# Tuning a minibinder against acyl carrier protein

Our target is the acyl carrier protein from Pseudomonadota.

Target sequence: MASNYDDILQKLNEHLKQFCPPEIEITPDTDLINQLAIDSVKLLNLVMEIEDEFDISVPLNALADVQTVHELANLIHQIKSAQ

Starting binder: SNLSPEEREAAREAEFAILWLLARKLKVEYRAMGLSAAERARRTFIALLPASSMSEDTREEVRRRGITPEEVRRERDLTAGLHREAIREFLASQ

Computed backbone of the complex, before any changes:
């Protein structure tokens, strides 16, 4: 599986920890907004870091329906797979 | 102050779209300046900070990163033109 999902998820978790209290457990089902308190600005910064990490460009409309860690990782995986 | 739920959602969507355009312009600008990935991440974080209301978690992260109010003001001044361009581009797309 190209740029396998587990590697993407691991790197995503590393970036997410920069924006969250250290005691917060992050799982694939964790809600980015309601559980991690990631506001729009933090989300933009996270996406920019991810774009640099994976050398991708994330379409704005694709972010509109992303709510959980899994959904974001899957979006990244889909973009990498289409390259 | 008397925005409907629909108007509040539209305002949040517009704000996100404008900030998205700004972030993309910052990426181009900071790379043209030859900044490292770490420097770009730091300055992008600074440039996107809220002007007025900032969560306690965000304030603590600002302190942890050693970001000063002067750095925030300077970065906003340096990027104000890009922010205006992002607003104009957003409005032109409506």
């Amino acid at each position: 599986m190209a740029s396998n999902y587990d590697d993407i998820l691991q790197k995503l978790n590393e970036h997410l920890k920069q924006f969250c209290p250290p005691e917060i457990e992050i799982t694939p089902d964790t809600d980015l907004i309601n559980q991690l308190a990631i506001d729009s600005v933090k989300l933009l910064n996270l996406v920019m870091e991810i774009e640099d990490e994976f050398d991708i460009s994330v379409p704005l409309n694709a972010l509109a329906d992303v709510q959980t860690v899994h959904e974001l990782a899957n979006l990244i995986h889909q973009i990498k797979s289409a390259q | 102050s008397n925005l409907s739920p629909e108007e509040r959602e539209a305002a949040r969507e517009a704000e996100f779209a404008i900030l998205w355009l700004l972030a993309r312009k910052l990426k181009v600008e900071y790379r043209a300046m030859g900044l490292s990935a770490a420097e770009r991440a730091r300055r992008t974080f600074i440039a996107l900070l809220p002007a007025s209301s900032m969560s306690e978690d965000t304030r603590e992260e600002v302190r942890r990163r050693g970001i000063t109010p002067e750095e925030v003001r300077r970065e906003r001044d340096l990027t104000a033109g890009l922010h205006r361009e992002a607003i104009r581009e957003f409005l032109a797309s409506q």

Every structure here, and every gain, loss or tie in binding, was computed rather than measured.

## Trial 1: W20->Y

Introduced into the binder, W20->Y gave an improved predicted affinity. The tryptophan, in helix 1, had rested against target L44, V47, M48, V58, L60 and L63. Tyrosine kept the packing with L44 and L60 and added hydrogen bonds to the backbone of V58 and L60. A ring tipped with a hydroxyl probably suited this spot, where greasy side chains lie beside available backbone. The edit was carried forward.

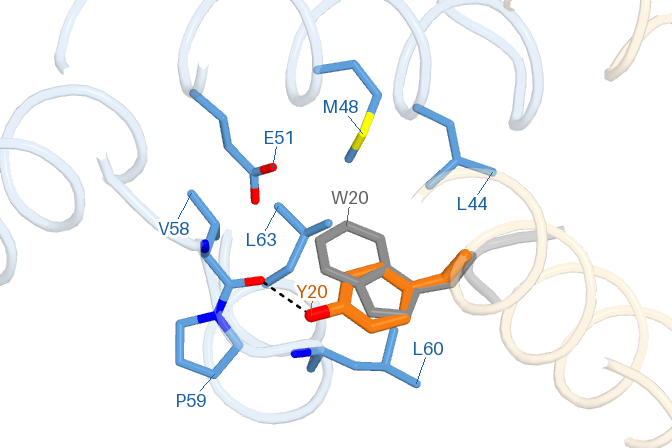
W20->Y beside target L44, V58 and L60, with the old side chain gray, the new one orange and target residues blue. Here and below, any dashes link polar atoms that lie close in one sampled model; the discussion ignores those that don't recur across predictions.

## Trial 2: K27->G/D57->V

Next to the best design so far, the K27->G/D57->V variant was predicted to bind far worse. Binder K27, in helix 1, had formed salt bridges with target E51 and D52, while D57, in helix 3, only grazed target A37 and K42. The variant could not be placed reliably on the target. Glycine is the likelier culprit, since it removes the charge and tends to loosen helices, but the edits came together.

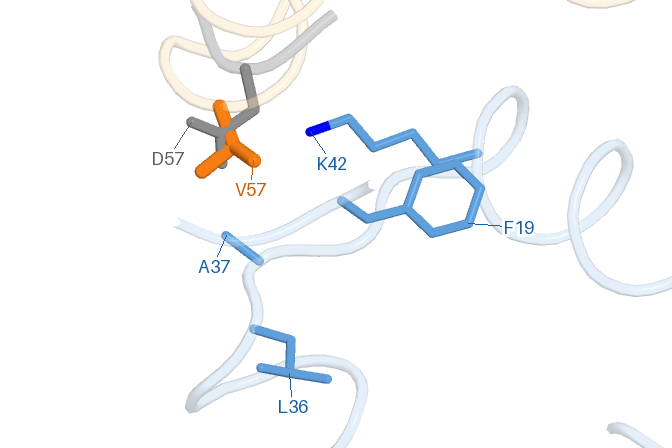
D57->V near target F19, A37 and K42.

## Trial 3: D57->I

The binder bearing D57->I performed like the best design so far in the predictions. Aspartate had brushed target A37 and K42, and isoleucine just reached K42, so there was little to lose or gain. Notice that isoleucine closely resembles valine, which strengthens our suspicion of K27->G in the previous trial. The aspartate stayed.

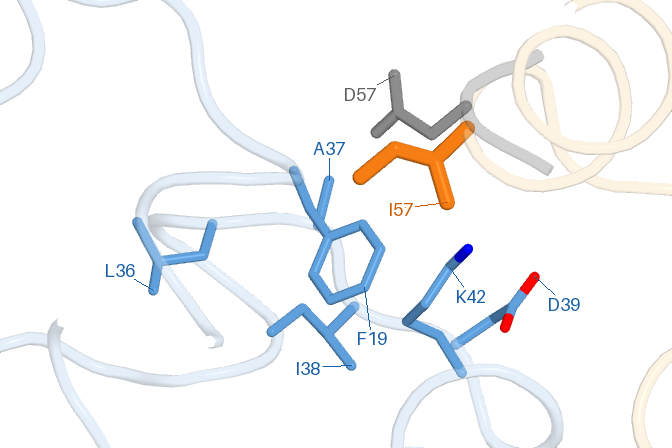
D57->I near target A37, D39 and K42.

## Trial 4: A23->W

A23->W: a much worse binder, by prediction. This helix 1 alanine had sat directly against target M48, and with tryptophan there, no dependable binding arrangement emerged. An interface alanine can look like room to grow, but this one probably marked a place where the two helices came too close for a bulky ring.

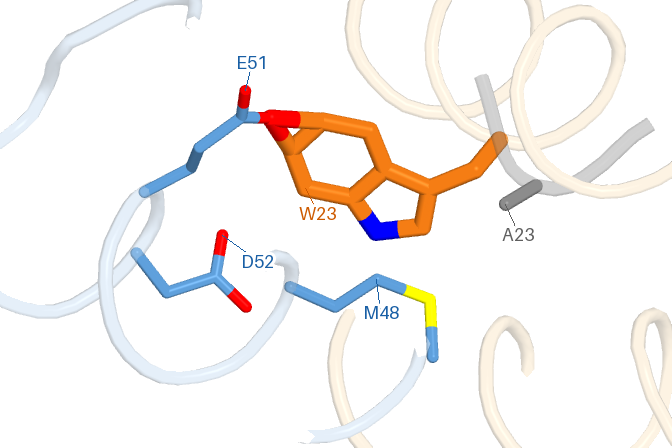
A23->W with target M48, E51 and D52.

## Trial 5: L48->V

It would seem that L48->V left the computed affinity lower. Both side chains, in helix 2, touched target L44. Elsewhere, binder Y20 picked up target V47 and M48, and binder R24 traded its hydrogen bond with target S57 for one with the V58 backbone. Valine is shorter and less comfortable in a helix, so it may have shifted the fit. Leucine was retained.

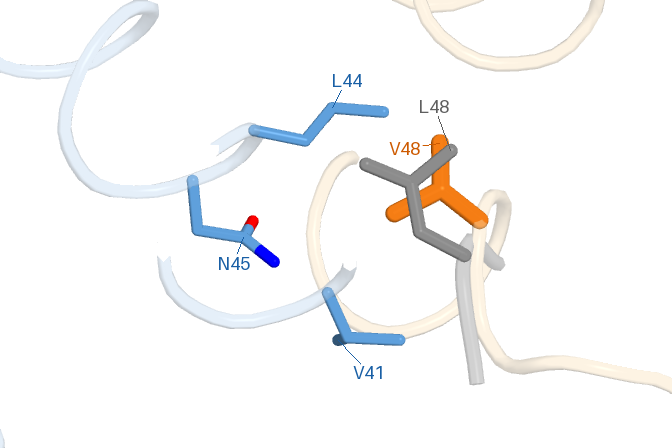
L48->V facing target V41, L44 and N45.

## Trial 6: Y20->I

Once in the binder, Y20->I gave a severely compromised predicted affinity. Tyrosine had combined packing on target L44 and L60 with hydrogen bonds to the target backbone; isoleucine yielded no trustworthy complex. It has neither a ring nor a polar group, which suggests that being hydrophobic was not enough here.

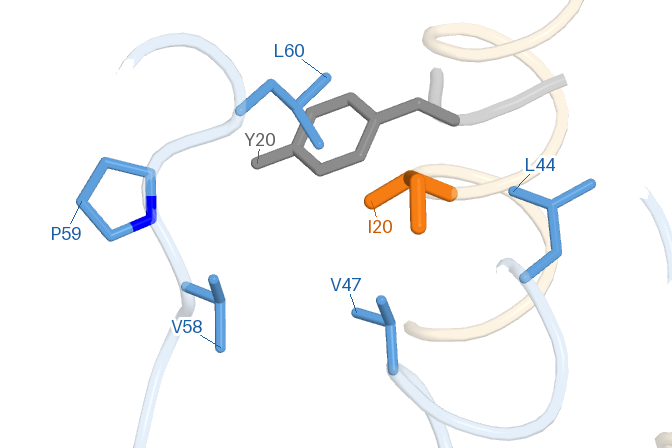
Y20->I among target L44, V58 and L60.

## Trial 7: F16->Y/Y20->E

Compared with the best design so far, the F16->Y/Y20->E variant was expected to bind much more weakly. Binder F16, one turn from Y20, had nestled among target S40, L43, L44, L60 and L63. The variant found no convincing position on the target. A hydroxyl and a charge could both be costly to bury in this leucine-rich patch, though we cannot divide the blame.

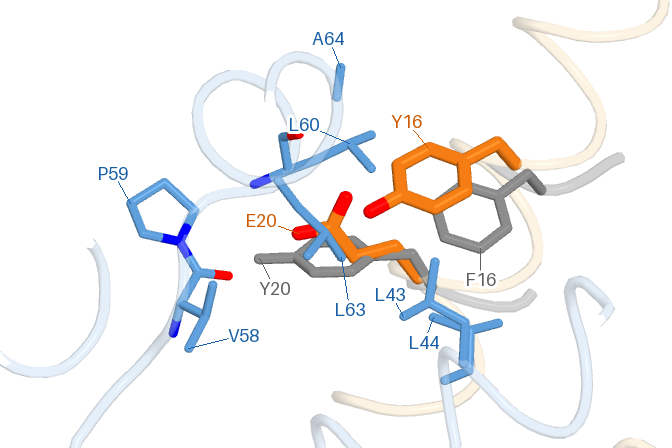
F16->Y/Y20->E, with the variant laid onto the earlier design's pose, near target L43, L44, L60 and L63.

## Trial 8: F16->Q

The binder bearing F16->Q fell far short of the best design so far in the predictions. This time binder Y20 was intact, and the placement still became uncertain. Glutamine is polar and flexible, presumably a poor substitute for a flat, nonpolar ring lying against the target's leucines.

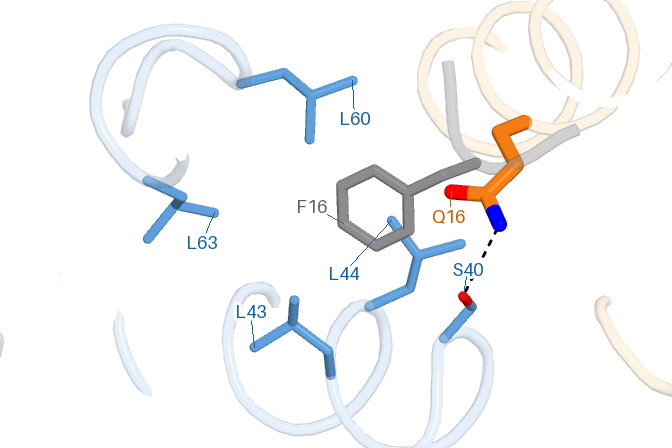
F16->Q among target S40, L43, L44, L60 and L63.

## Trial 9: R40->A

R40->A: a far weaker predicted binder. From helix 2, the arginine had made a salt bridge with target D52, and without it no reliable complex was obtained. You might think that bridge dispensable, since binder K27 also reached D52. Apparently this acidic patch needed the additional positive partner.

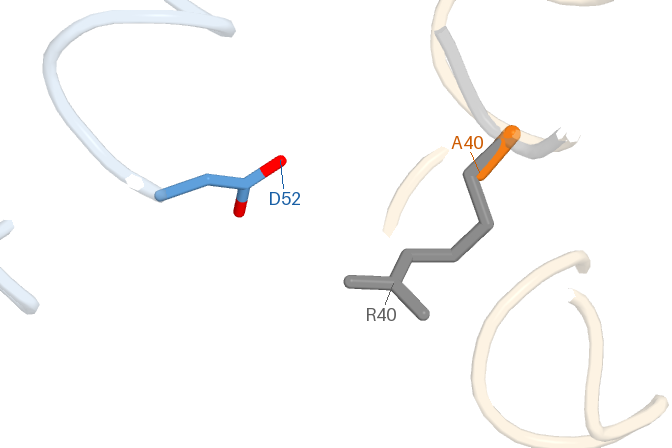
R40->A opposite target D52.

## Trial 10: R65->E

R65->E seemed to leave the modelled affinity where it was. This helix 3 arginine had only skimmed target F19 and E49, and glutamate made no lasting contact. Compare that with binder R40: here even a charge reversal was tolerated, probably because there was no salt bridge to break. The edit was not kept.

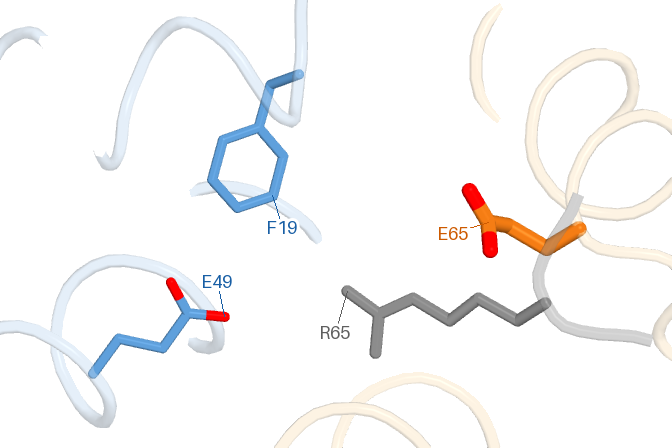
R65->E near target F19 and E49.

## Trial 11: A41->S

Introduced into helix 2, A41->S gave a greatly improved predicted affinity. Alanine had hardly reached target N45. Serine hydrogen-bonded to N45 through both side chain and backbone, and it also packed against and hydrogen-bonded to target E49. A small hydroxyl appears to have satisfied these polar neighbors without crowding them.

The wider interface adjusted too. Binder Y20, D57 and E61 gained packing on target P59, A37 and K42, respectively, while hydrogen bonds from the binder's F45 backbone to target N45 and from binder S55 to target D39 disappeared. Serine was carried forward alongside Y20.

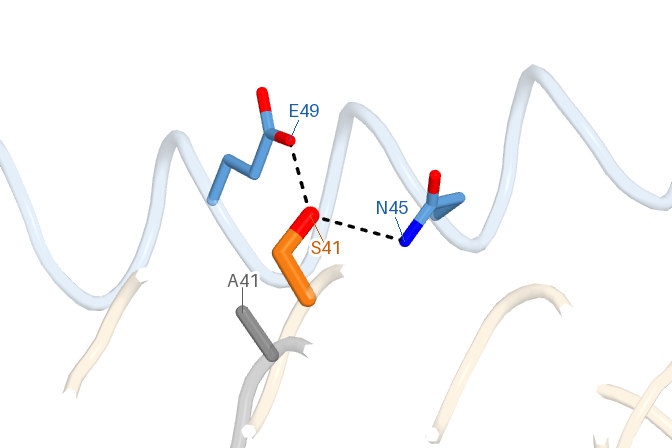
A41->S beside target N45 and E49.

## Trial 12: D57->W

Set beside the best design so far, the D57->W variant bound far worse in the calculations. Aspartate now leaned on target A37; tryptophan instead packed against target F19 and K42 and hydrogen-bonded to the Q18 backbone. But look at the cost: binder Y20 lost target P59 and its bond to the L60 backbone, and binder S41 lost its backbone bond to target N45. The large ring may have levered more valuable contacts apart.

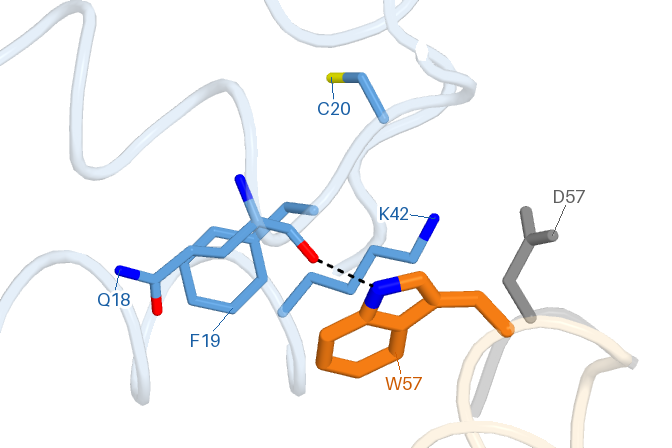
D57->W, with the old binder laid onto the new pose, near target Q18, F19 and K42.

## Trial 13: L49->A/V72->L

The binder bearing L49->A/V72->L was predicted to outperform the best design so far. Position 49, in helix 2, only grazed target V41 before and after, and position 72, in helix 4, had no stable target contact with either residue. Their own contacts therefore do not explain the gain.

Elsewhere, binder F16 gained packing on target L63, and binder S55 and the T58 backbone gained hydrogen bonds to target D39, while binder L48 let go of target V41. Perhaps the helices settled differently. Neither edit can be credited alone, and both were carried forward.

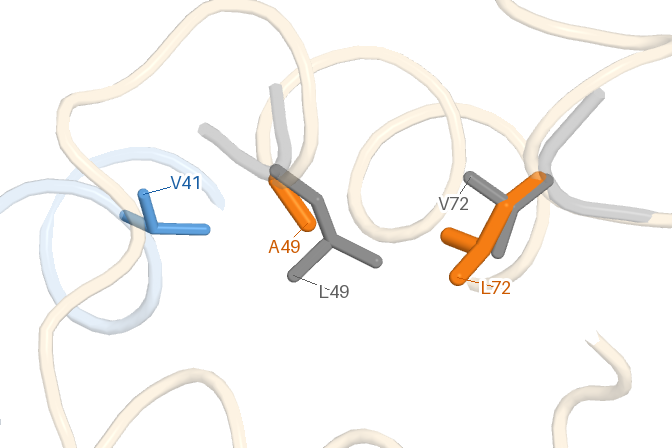
L49->A/V72->L shown with target V41.

## Trial 14: F45->S

F45->S: a much poorer binder, as modelled. The helix 2 phenylalanine had covered target V41 and N45, whereas serine offered a hydrogen bond to N45. Binder T44 and L48 picked up some packing, but binder T58 lost its backbone bond to target D39 and its packing on V41, and binder E61 lost target K42. Serine had helped one turn away; here it seemingly could not replace the ring's broad surface.

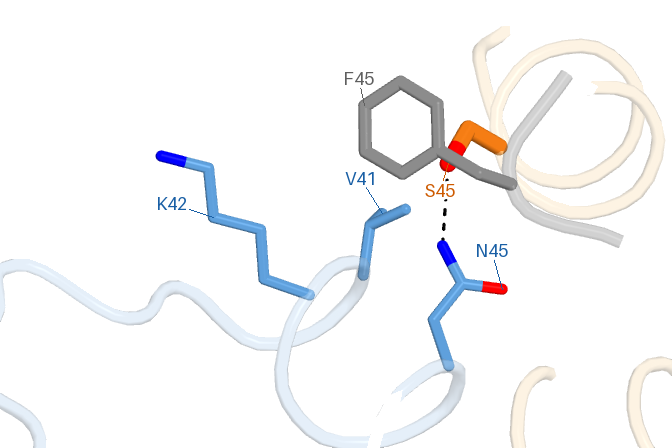
F45->S against target V41, K42 and N45.

## Trial 15: R64->K

It would appear that R64->K left predicted affinity unchanged. From helix 3, both arginine and lysine hydrogen-bonded to the backbone of target Q18. Both are long, positively charged donors, so either could plausibly do the job. Arginine remained.

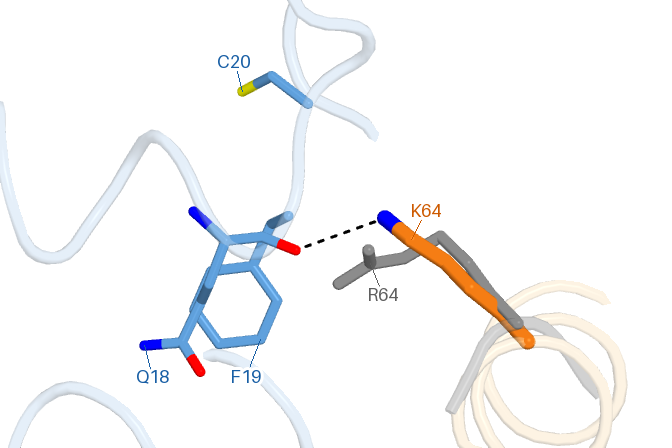
R64->K near target Q18, F19 and C20.

## Trial 16: D57->A

Placed in the binder, D57->A gave an essentially conserved computed affinity. Aspartate's contact with target A37 gave way to alanine's with target D39, and the edit was not adopted. Taken with isoleucine and tryptophan, this suggests a position that needed no charge but had a size limit.

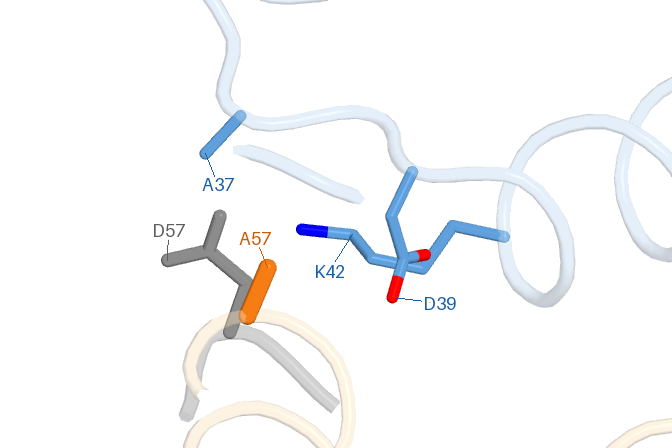
D57->A near target A37, D39 and K42.

## Trial 17: A17->M/R64->W

Next to the best design so far, the A17->M/R64->W variant was predicted to bind far less well. In helix 1, methionine pressed on target L60, which alanine had scarcely reached, while tryptophan gave up arginine's hydrogen bond to target Q18. Binder F16 and Y20 both lost target L63, and binder S41 lost a hydrogen bond to target N45. Crowding beside the aromatic pair, the change at position 64, or both could have been responsible.

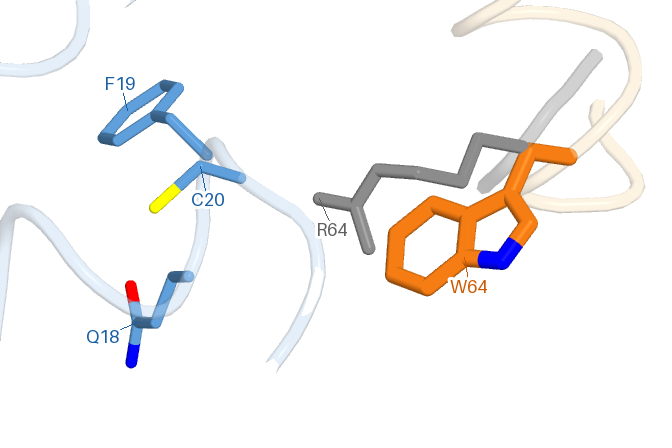
R64->W beside target Q18, F19 and C20.

## Trial 18: Y20->R

The binder bearing Y20->R was computed to underperform the best design so far by a wide margin. Arginine kept the packing on target L44 and L60 and the bond to the V58 backbone, and even added a salt bridge with target E51. Yet it lost P59, L63 and the bond to the L60 backbone, and binder F16 also lost L63. The new charge pair apparently could not make up for the ring's fit.

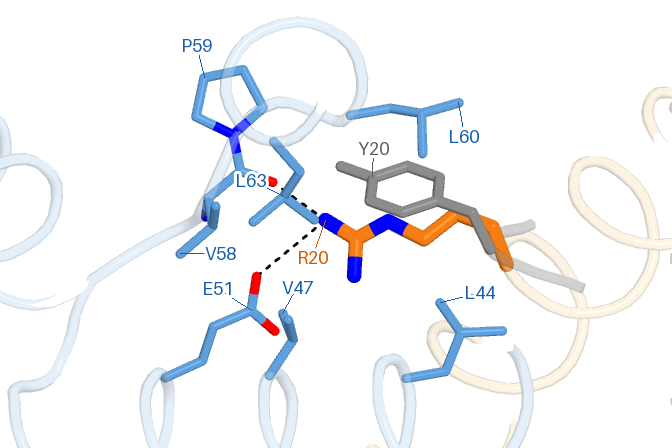
Y20->R among target L44, E51, V58, L60 and L63.

## Trial 19: R40->A

R40->A, now in the improved background: again a far worse predicted binder. The salt bridge with target D52 vanished, and alanine made no consistent contact in its place. The gains made since trial 9 had evidently not made this arginine expendable.

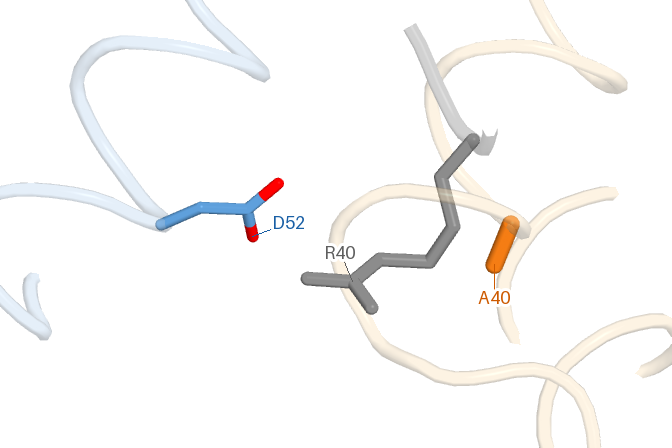
R40->A shown with target D52.

## What this target wants from a binder

The best design overall carried W20->Y/A41->S/L49->A/V72->L. It was predicted to bind far better than the start, with a confidently modelled interface.

Final binder: SNLSPEEREAAREAEFAILYLLARKLKVEYRAMGLSAAERSRRTFIALAPASSMSEDTREEVRRRGITPEELRRERDLTAGLHREAIREFLASQ

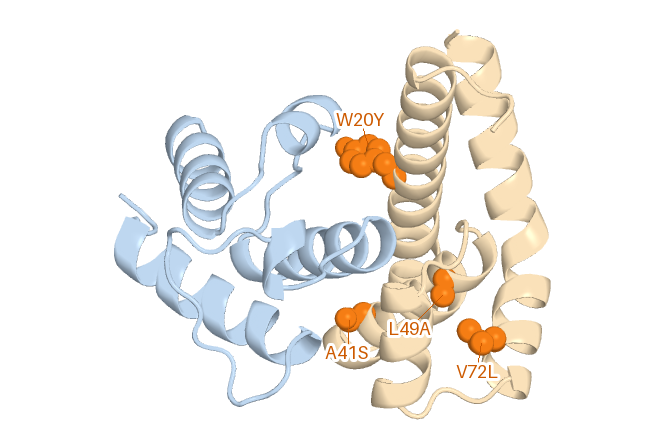
The whole final complex, with the target pale blue, the binder pale orange and the side chains that differ from the start as orange spheres.

So what should we take away? First, the predictions favored two aromatic residues against the target's patch around L44, L60 and L63: phenylalanine at binder position 16, and tyrosine at 20, where it could also bond to the target backbone. They preferred a small alanine at binder position 23 facing target M48, phenylalanine at 45 over target V41 and N45, and leucine over valine at 48.

Second, they favored matching the polar surroundings. Binder R24, K27, R31 and R40 supplied positive charge opposite target E51 and D52, with the clearest evidence for R40. A serine at binder position 41 engaged target N45 and E49, and either arginine or lysine served at 64.

Finally, the predictions argued against replacing the interface rings with nonaromatic side chains, removing salt bridges to the acidic patch, and putting tryptophan at binder position 23 or 57. They favored new contacts when the aromatic pair and those salt bridges stayed in place.